User: The target is the ribonuclease P protein component from Waddlia chondrophila.

Target sequence: MRACFSKQSRLLKKYQFLRVVRYGKRHAGNFLVVESVKNRLNRSRLGITVSRKFGKAVQRNRFKRLIREGFRQLGSLRNSGIDIHVKPRSKAKDVDFEMMRTELSALLKFVLESC

Starting nanobody: QVQLVESGGGLVQPGGSLRLSCAASGSISSFYLVGWYRQAPGEQRESVASMFSDGSTLYADSVKGRFTISRDNAKNTVALQMNSLKPEDTAVYYCHALRFIGGRATYYWGQGTQVTVSS

Predicted starting complex, target first:
Amino acid sequence: MRACFSKQSRLLKKYQFLRVVRYGKRHAGNFLVVESVKNRLNRSRLGITVSRKFGKAVQRNRFKRLIREGFRQLGSLRNSGIDIHVKPRSKAKDVDFEMMRTELSALLKFVLESC
Amino acid sequence: QVQLVESGGGLVQPGGSLRLSCAASGSISSFYLVGWYRQAPGEQRESVASMFSDGSTLYADSVKGRFTISRDNAKNTVALQMNSLKPEDTAVYYCHALRFIGGRATYYWGQGTQVTVSS
Repeated sequence: MRACFSKQSRLLKKYQFLRVVRYGKRHAGNFLVVESVKNRLNRSRLGITVSRKFGKAVQRNRFKRLIREGFRQLGSLRNSGIDIHVKPRSKAKDVDFEMMRTELSALLKFVLESC
Repeated sequence: QVQLVESGGGLVQPGGSLRLSCAASGSISSFYLVGWYRQAPGEQRESVASMFSDGSTLYADSVKGRFTISRDNAKNTVALQMNSLKPEDTAVYYCHALRFIGGRATYYWGQGTQVTVSS
């Protein structure tokens, strides 16, 4: 189940991503940028953008796993009806995993409290 | 103006304990997150323990079960109880705090306190 991130929890279409990026509220830390906007569903959805400039495929997939796990671990977010987009800043390439996990948790909790 | 000052570092033998304390000049309850980072020579700085404003905590896997973060809003302090210390826990430990200003996570750092675990 962990390896199979649910389609219903993902931003799948280009227009879903663009809506969040264009109309969403933006929150940033040292390593991550999070954009969020309410949707009309009873569930939240996650989109992740990580370019080839971030690193090799293994590094990009490790980043995606970290973001998905953080999204899943915050259970109250699952049904809050929020579309969320996450991307790394350049500093995220060389940062310790625990520092990035801590910032992600802070940003996601902040998004949830702002809704 | 926020100032964070660490204390409680020192030299301890493996298996020993230390308690770090961090005093804040402003109200510690106004921070979204307080916690501890550490950095050993030649290594990246890593988050060790964090406590959010709602009381929830995060710990690095390497310290789970051995370290405990706590906070005292009345004394305006945050503490790190470190038990069962190992040589790999040797590092400079930094108190830090996070606040959101204009939607941006803004970090505050202490000066650091040295912890050395050696026989």

Expert: All structures and effects on binding here are computed predictions, not measurements.

User: Numbering each chain sequentially, the first candidate changes the binder's S to Q at position 50, S to R at position 56 and R to S at position 104. S50 grazes target T102, S56 hydrogen-bonds to target K109, and R104 lies near target R89. Rate it as positive, negative or null for predicted affinity.

Expert: Strongly negative, by prediction. No reliable pose emerges. Arginine at position 56 might repel target K109, but its effect cannot be separated from the others. The starting design remains the parent sequence.

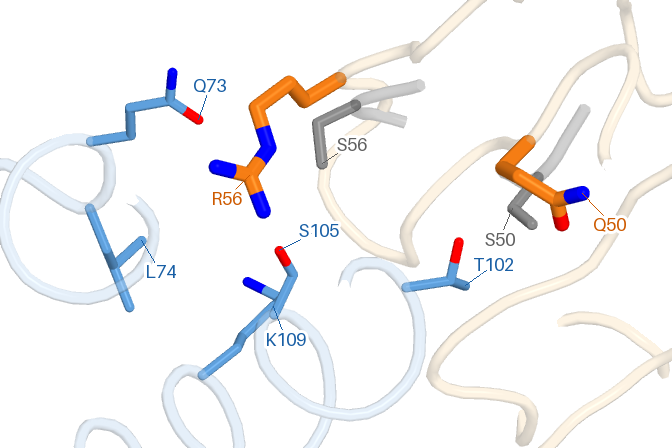
S to R at position 56 and S to Q at position 50 near target T102, S105 and K109, with old side chains gray, new ones orange and target residues blue. The close-ups each come from a single predicted structure, whose polar contacts are dashed; the text goes by what most predictions agree on, which may be fewer bonds.

User: Is Y to K at position 59 with G to E at position 103 expected to bring stronger binding than the parent sequence? Y59 brushes target E98 and R101, while G103, in CDR3, shares a backbone hydrogen bond with target A28.

Expert: Yes, stronger binding is predicted. Binder E103 keeps the backbone bond and rests against target H27, while K59 makes no lasting contact. Elsewhere, binder Q44 gains packing with target D96, and some contacts with target M99, A106 and K109 drop away. Covering H27 may help, though neither mutation is tested alone. Both carry forward.

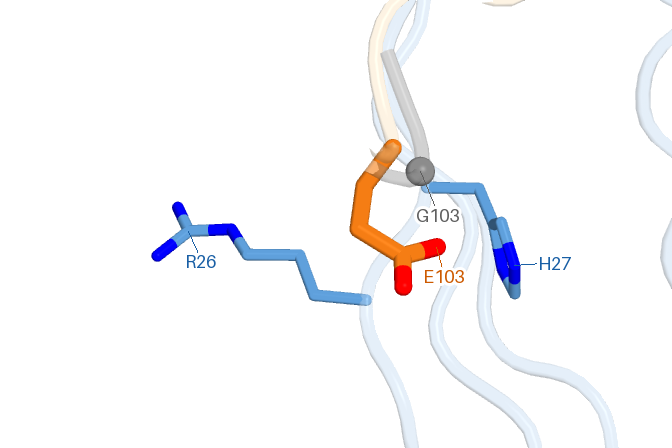
G to E at position 103, beside target R26 and H27.

User: Is L to S at position 33 with E to Y at position 103 an improvement in modelled binding? L33 skims target T102, and binder E103 contacts target H27 and A28.

Expert: No, a large predicted regression. The binder has no dependable placement, so contacts cannot explain the loss. Since L33 hardly meets the target, any role it has may lie in supporting the binder's own loops.

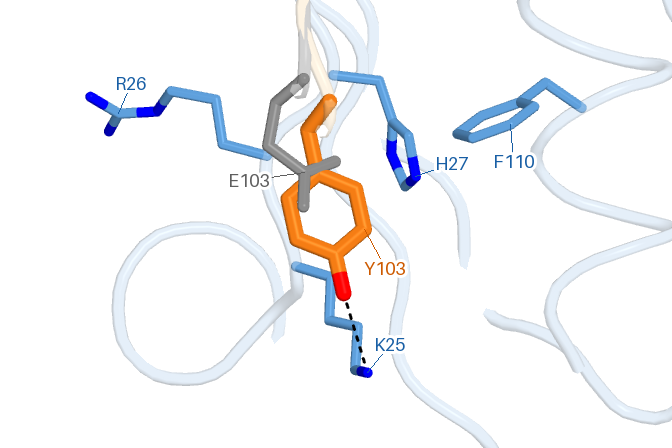
E to Y at position 103, with target K25, R26, H27 and F110.

User: I only have budget for variants expected to improve binding. Does Y to F at position 32 with Y to V at position 107 qualify? Y32 packs against and hydrogen-bonds to target F110 and E113. Y107 lies against target N30 and E103, hydrogen-bonding to the latter.

Expert: It doesn't; predicted binding falls sharply, leaving no trustworthy pose. Both mutations remove hydrogen-bonding hydroxyls, and branched valine could also alter CDR3's shape, but the cause is unresolved.

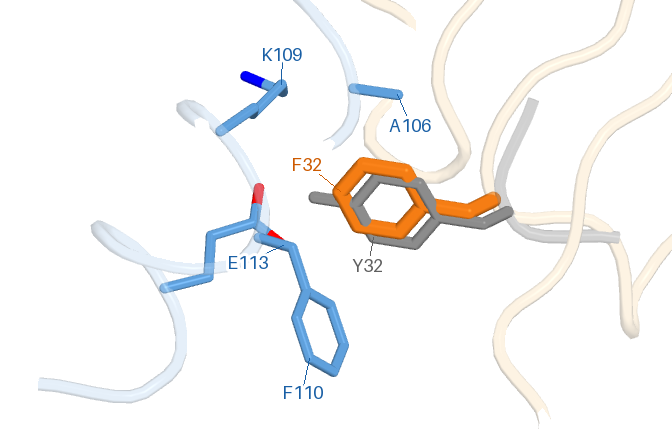
Y to F at position 32, among target A106, K109, F110 and E113.

User: Real talk, is Y to W at position 32 with L to I at position 98 bad news for predicted binding? Y32 sits against target F110 and E113, and L98 just reaches target A106.

Expert: Yes, binding is expected to suffer badly, and the complex has no convincing arrangement. Tryptophan's double ring may be too bulky for this spot on the target helix. The parent sequence stays.

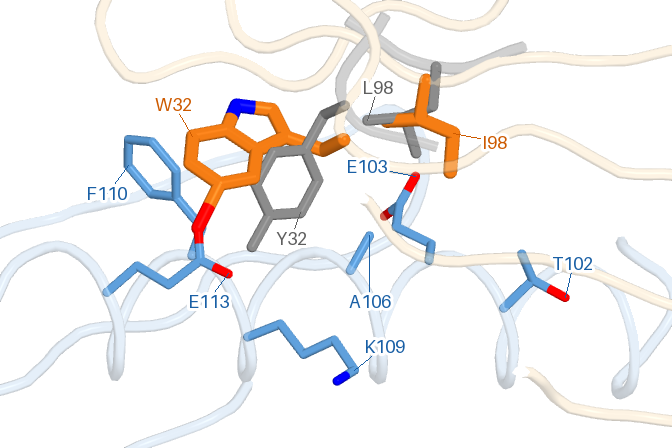
Y to W at position 32 and L to I at position 98, near target A106, F110 and E113.

User: Rate this for computed affinity: Y to F at position 32, E to R at position 103 and Y to S at position 107. On the target, the old residues touch F110 and E113, H27 and A28, and N30 and E103, respectively.

Expert: Positive, the prediction suggests. F32 nestles among target A106, K109, F110 and E113. R103 keeps the backbone bond to target A28 and stretches along K25, R26 and H27, despite K25's like charge. S107 has no persistent contact.

Arginine's long chain may gain enough packing to outweigh the repulsion. The tyrosine hydrogen bonds appear dispensable here, and F32's earlier poor showing evidently depends on the residues accompanying it. All three mutations enter the parent sequence.

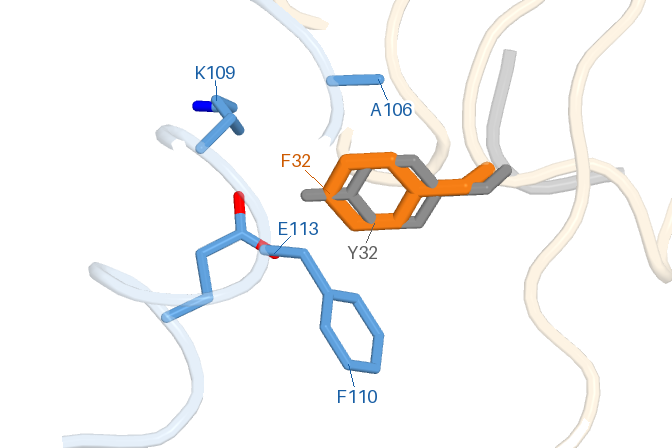
Y to F at position 32, with target A106, K109, F110 and E113.

User: Does F to Q at position 52 with R to N at position 103 strengthen predicted binding? F52 leans on target K109, and R103 follows the target strand from K25 to A28.

Expert: No, modelled binding weakens greatly, with no credible pose. The smaller polar amides may give up packing on the helix and the strand at once.

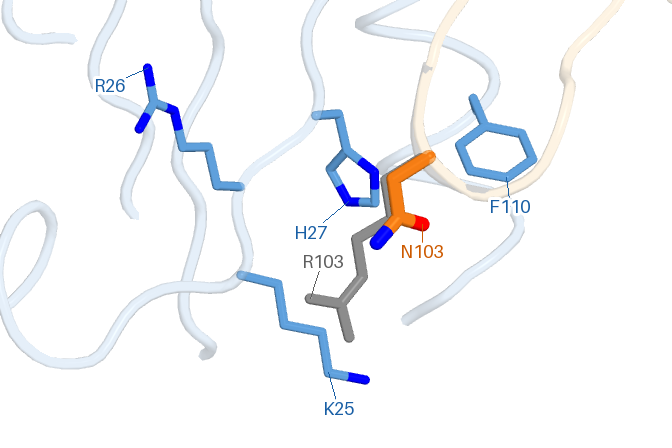
R to N at position 103, near target K25, R26, H27 and F110.

User: Is F to I at position 100 with R to V at position 104 an improvement? F100 packs against target A106, L107 and F110, while R104 rests on target A28, near R89.

Expert: No, a predicted regression. I100 reaches only target F110, and V104 merely grazes A28. Both side chains are hydrophobic but shorter, so lost packing probably outweighs any relief from repulsion by target R89.

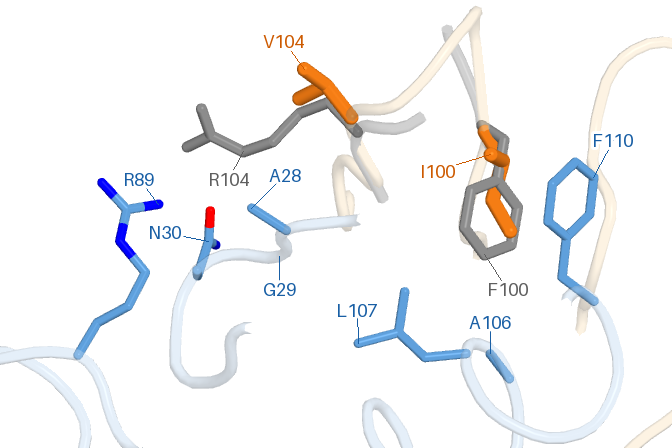
F to I at position 100 and R to V at position 104, with target A28, R89, A106, L107 and F110.

User: My budget covers only candidates predicted to bind better. Does L to E at position 33, R to G at position 103 and S to D at position 107 qualify? L33 brushes target T102 and A106, R103 lines the target strand, and S107 has no regular partner.

Expert: It doesn't; computed binding drops steeply, and the pose is uncertain. Glycine leaves no side chain to cover the strand, and the added acids may be unwelcome near target E103.

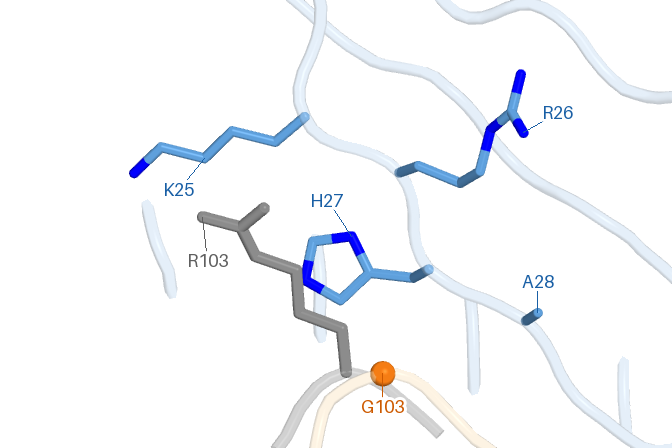
R to G at position 103, with the variant laid onto the parent sequence's pose beside target K25 through A28.

User: Real talk, is F to Y at position 32, D to E at position 54 and F to N at position 100 bad news? Both phenylalanines contact the target helix around A106 and F110, and D54 forms a salt bridge with target K109.

Expert: Yes, predicted binding suffers severely, and no clear pose remains. Tyrosine at position 32 is tolerated in earlier parent sequences and glutamate preserves the charge, so suspicion falls on polar N100 facing a hydrophobic patch, though this candidate cannot prove it.

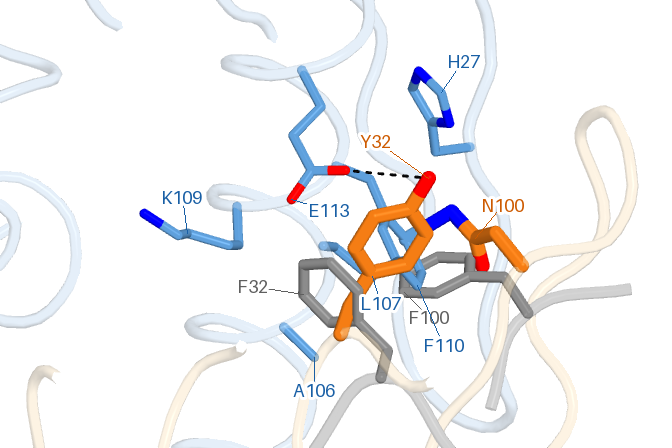
F to Y at position 32 and F to N at position 100, near target A106, L107, F110 and E113.

User: Positive, negative or null for modelled affinity: F to E at position 52 with R to N at position 104? F52 lies against target K109, and R104 against target A28.

Expert: Negative, by a wide predicted margin. E52 forms a salt bridge with target K109, but binder D54 loses its own. N104 scarcely reaches target A28, although binder R103 gains a hydrogen bond to the backbone of target R26. The candidate seems to trade one salt bridge for another while sacrificing packing.

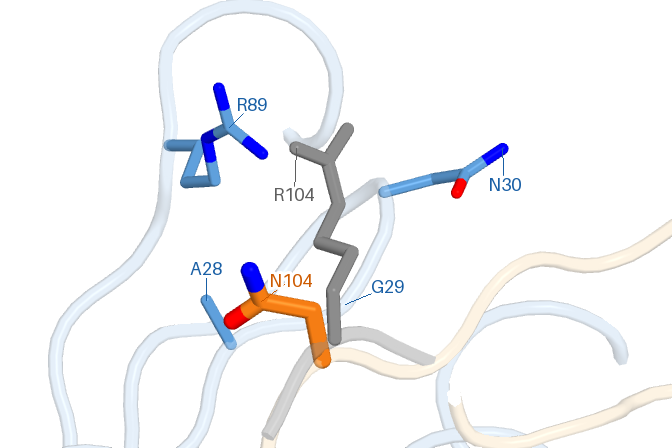
R to N at position 104, with target A28, G29, N30 and R89.

User: Are F to E at position 32, L to Y at position 98 and R to K at position 104 together predicted to give stronger binding? On the target, F32 touches A106, K109, F110 and E113, L98 touches A106, and R104 touches A28.

Expert: No, much weaker binding is expected. The pose shifts, with E32 packing only against target F110 and sitting near the like charge of E113. Y98 contacts target A106 and hydrogen-bonds to E103, while K104 only skims target A28. The new bond probably cannot repay replacing an aromatic ring with an acid beside another acid.

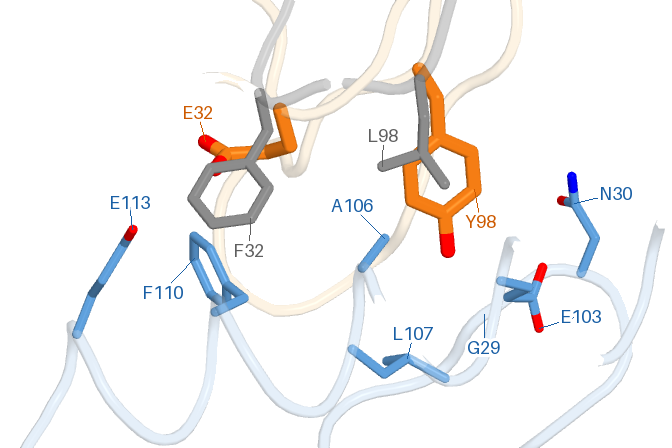
F to E at position 32 and L to Y at position 98, near target E103, A106, F110 and E113.

User: Is K to Y at position 59, R to G at position 103 and S to D at position 107 an improvement? Of the old residues, only R103 consistently touches the target, from K25 to A28.

Expert: No, a major computed regression, without a reliable pose. The pairing of G103 and D107 again fares poorly. Lost strand packing or repulsion between binder D107 and target E103 could contribute, but the starting design docks with Y59 and G103, so glycine itself does not rule out a pose.

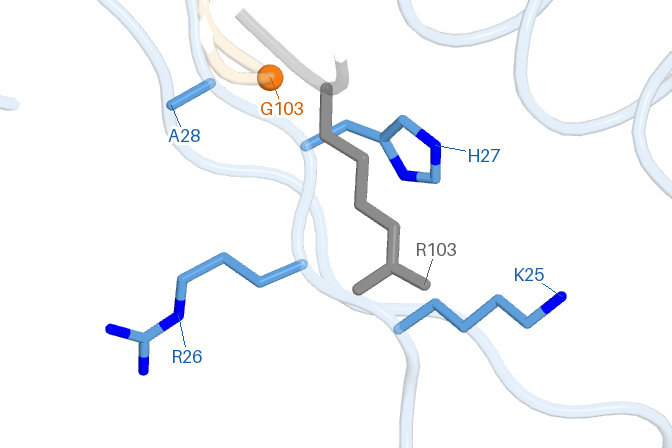
R to G at position 103, overlaid on the parent sequence's pose with target K25, R26, H27 and A28.

User: If I pay only for expected gains in binding, does D to Y at position 54 with F to V at position 100 qualify? D54 pairs with target K109 near E113, and F100 covers target A106, L107 and F110.

Expert: It doesn't; predicted binding goes far down. The binder docks differently, with Y54 against target N30 and hydrogen-bonded to E103, and V100 against target T102. Removing the salt bridge and the ring together may leave too little to hold the original orientation.

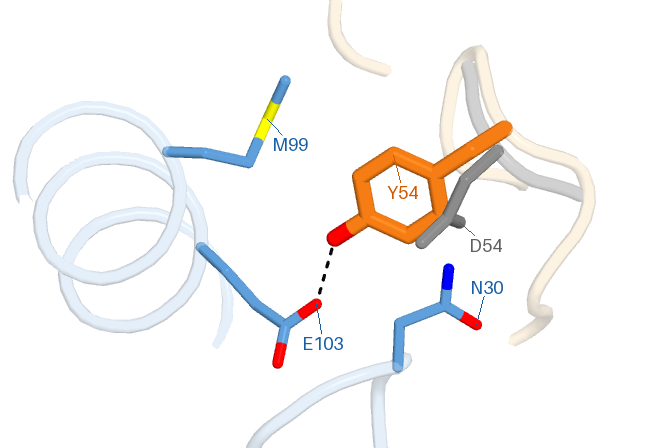
D to Y at position 54, with the old binder laid onto the new pose near target N30, M99 and E103.

User: Real talk, is V to M at position 34 with L to I at position 98 bad news? V34 has no sustained target contact, and L98 rests on target A106.

Expert: No, good news: predicted binding rises. M34 also lacks a stable target contact, and I98 only brushes target E103 and A106, so the contacts don't explain the gain. Packing within the binder may change. I98 is acceptable here, which casts more suspicion on its earlier companion, W32. Both mutations join the parent sequence.

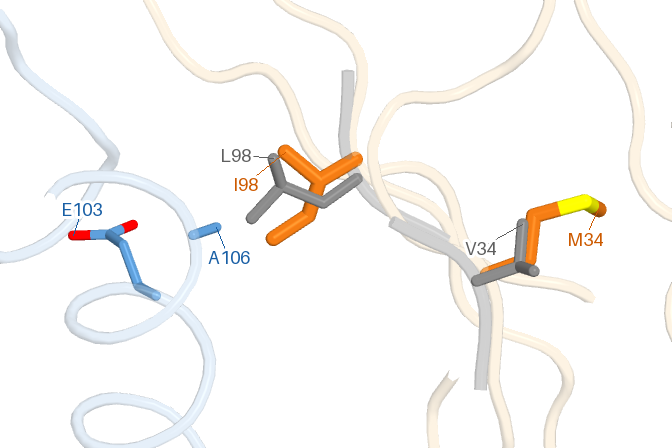
L to I at position 98 and V to M at position 34, with target E103 and A106.

User: Rate F to V at position 32 with L to T at position 58 for predicted affinity. F32 contacts target A106, K109, F110 and E113, while L58 lightly touches target S105.

Expert: Heavily negative, as modelled. V32 only just reaches target A106, and T58 holds no contact, although binder I98 now packs against A106. Valine is probably too small to span the surface that the ring covers. Neither mutation is kept.

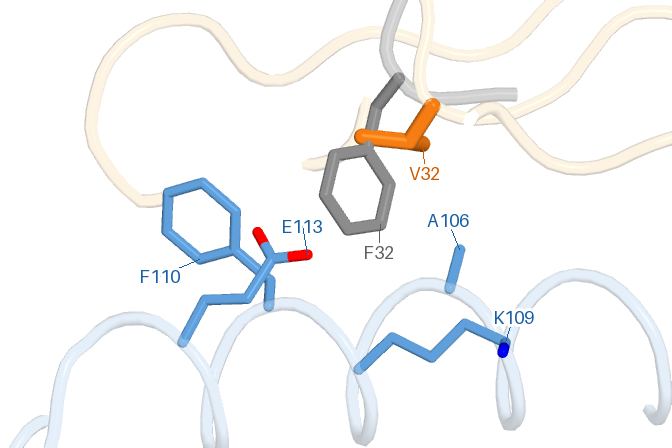
F to V at position 32, beside target A106, K109, F110 and E113.

User: Which design comes out best, and what does this target want?

Expert: The best is the current parent sequence, predicted to bind far better than the start. It carries F32, M34, K59, I98, R103 and S107.

Final sequence: QVQLVESGGGLVQPGGSLRLSCAASGSISSFFLMGWYRQAPGEQRESVASMFSDGSTLKADSVKGRFTISRDNAKNTVALQMNSLKPEDTAVYYCHAIRFIGRRATSYWGQGTQVTVSS

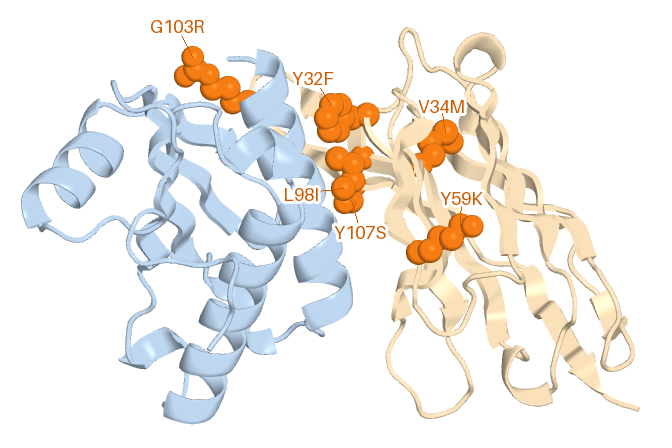
The whole final complex, with the target pale blue, the binder pale orange and side chains that differ from the start as orange spheres.

The predictions favor phenylalanines at binder positions 32, 52 and 100, covering the target helix from S105 to E113, with binder D54 pairing with target K109. Along the target strand, they favor long side chains at binder positions 103 and 104, here arginines, with backbone hydrogen bonds from binder R103 and A105 to target A28. In the framework, Y37 and W109 meet target M99, Y37 hydrogen-bonds to target T102, and Q44 rests on target D96.

Because the mutations come in groups, each preference is an inference. The predictions argue against replacing the three rings with smaller or polar side chains, placing tryptophan at position 32, shortening the two arginines, or putting aspartate at position 107. They favor preserving broad packing over trading it for a new hydrogen bond or salt bridge.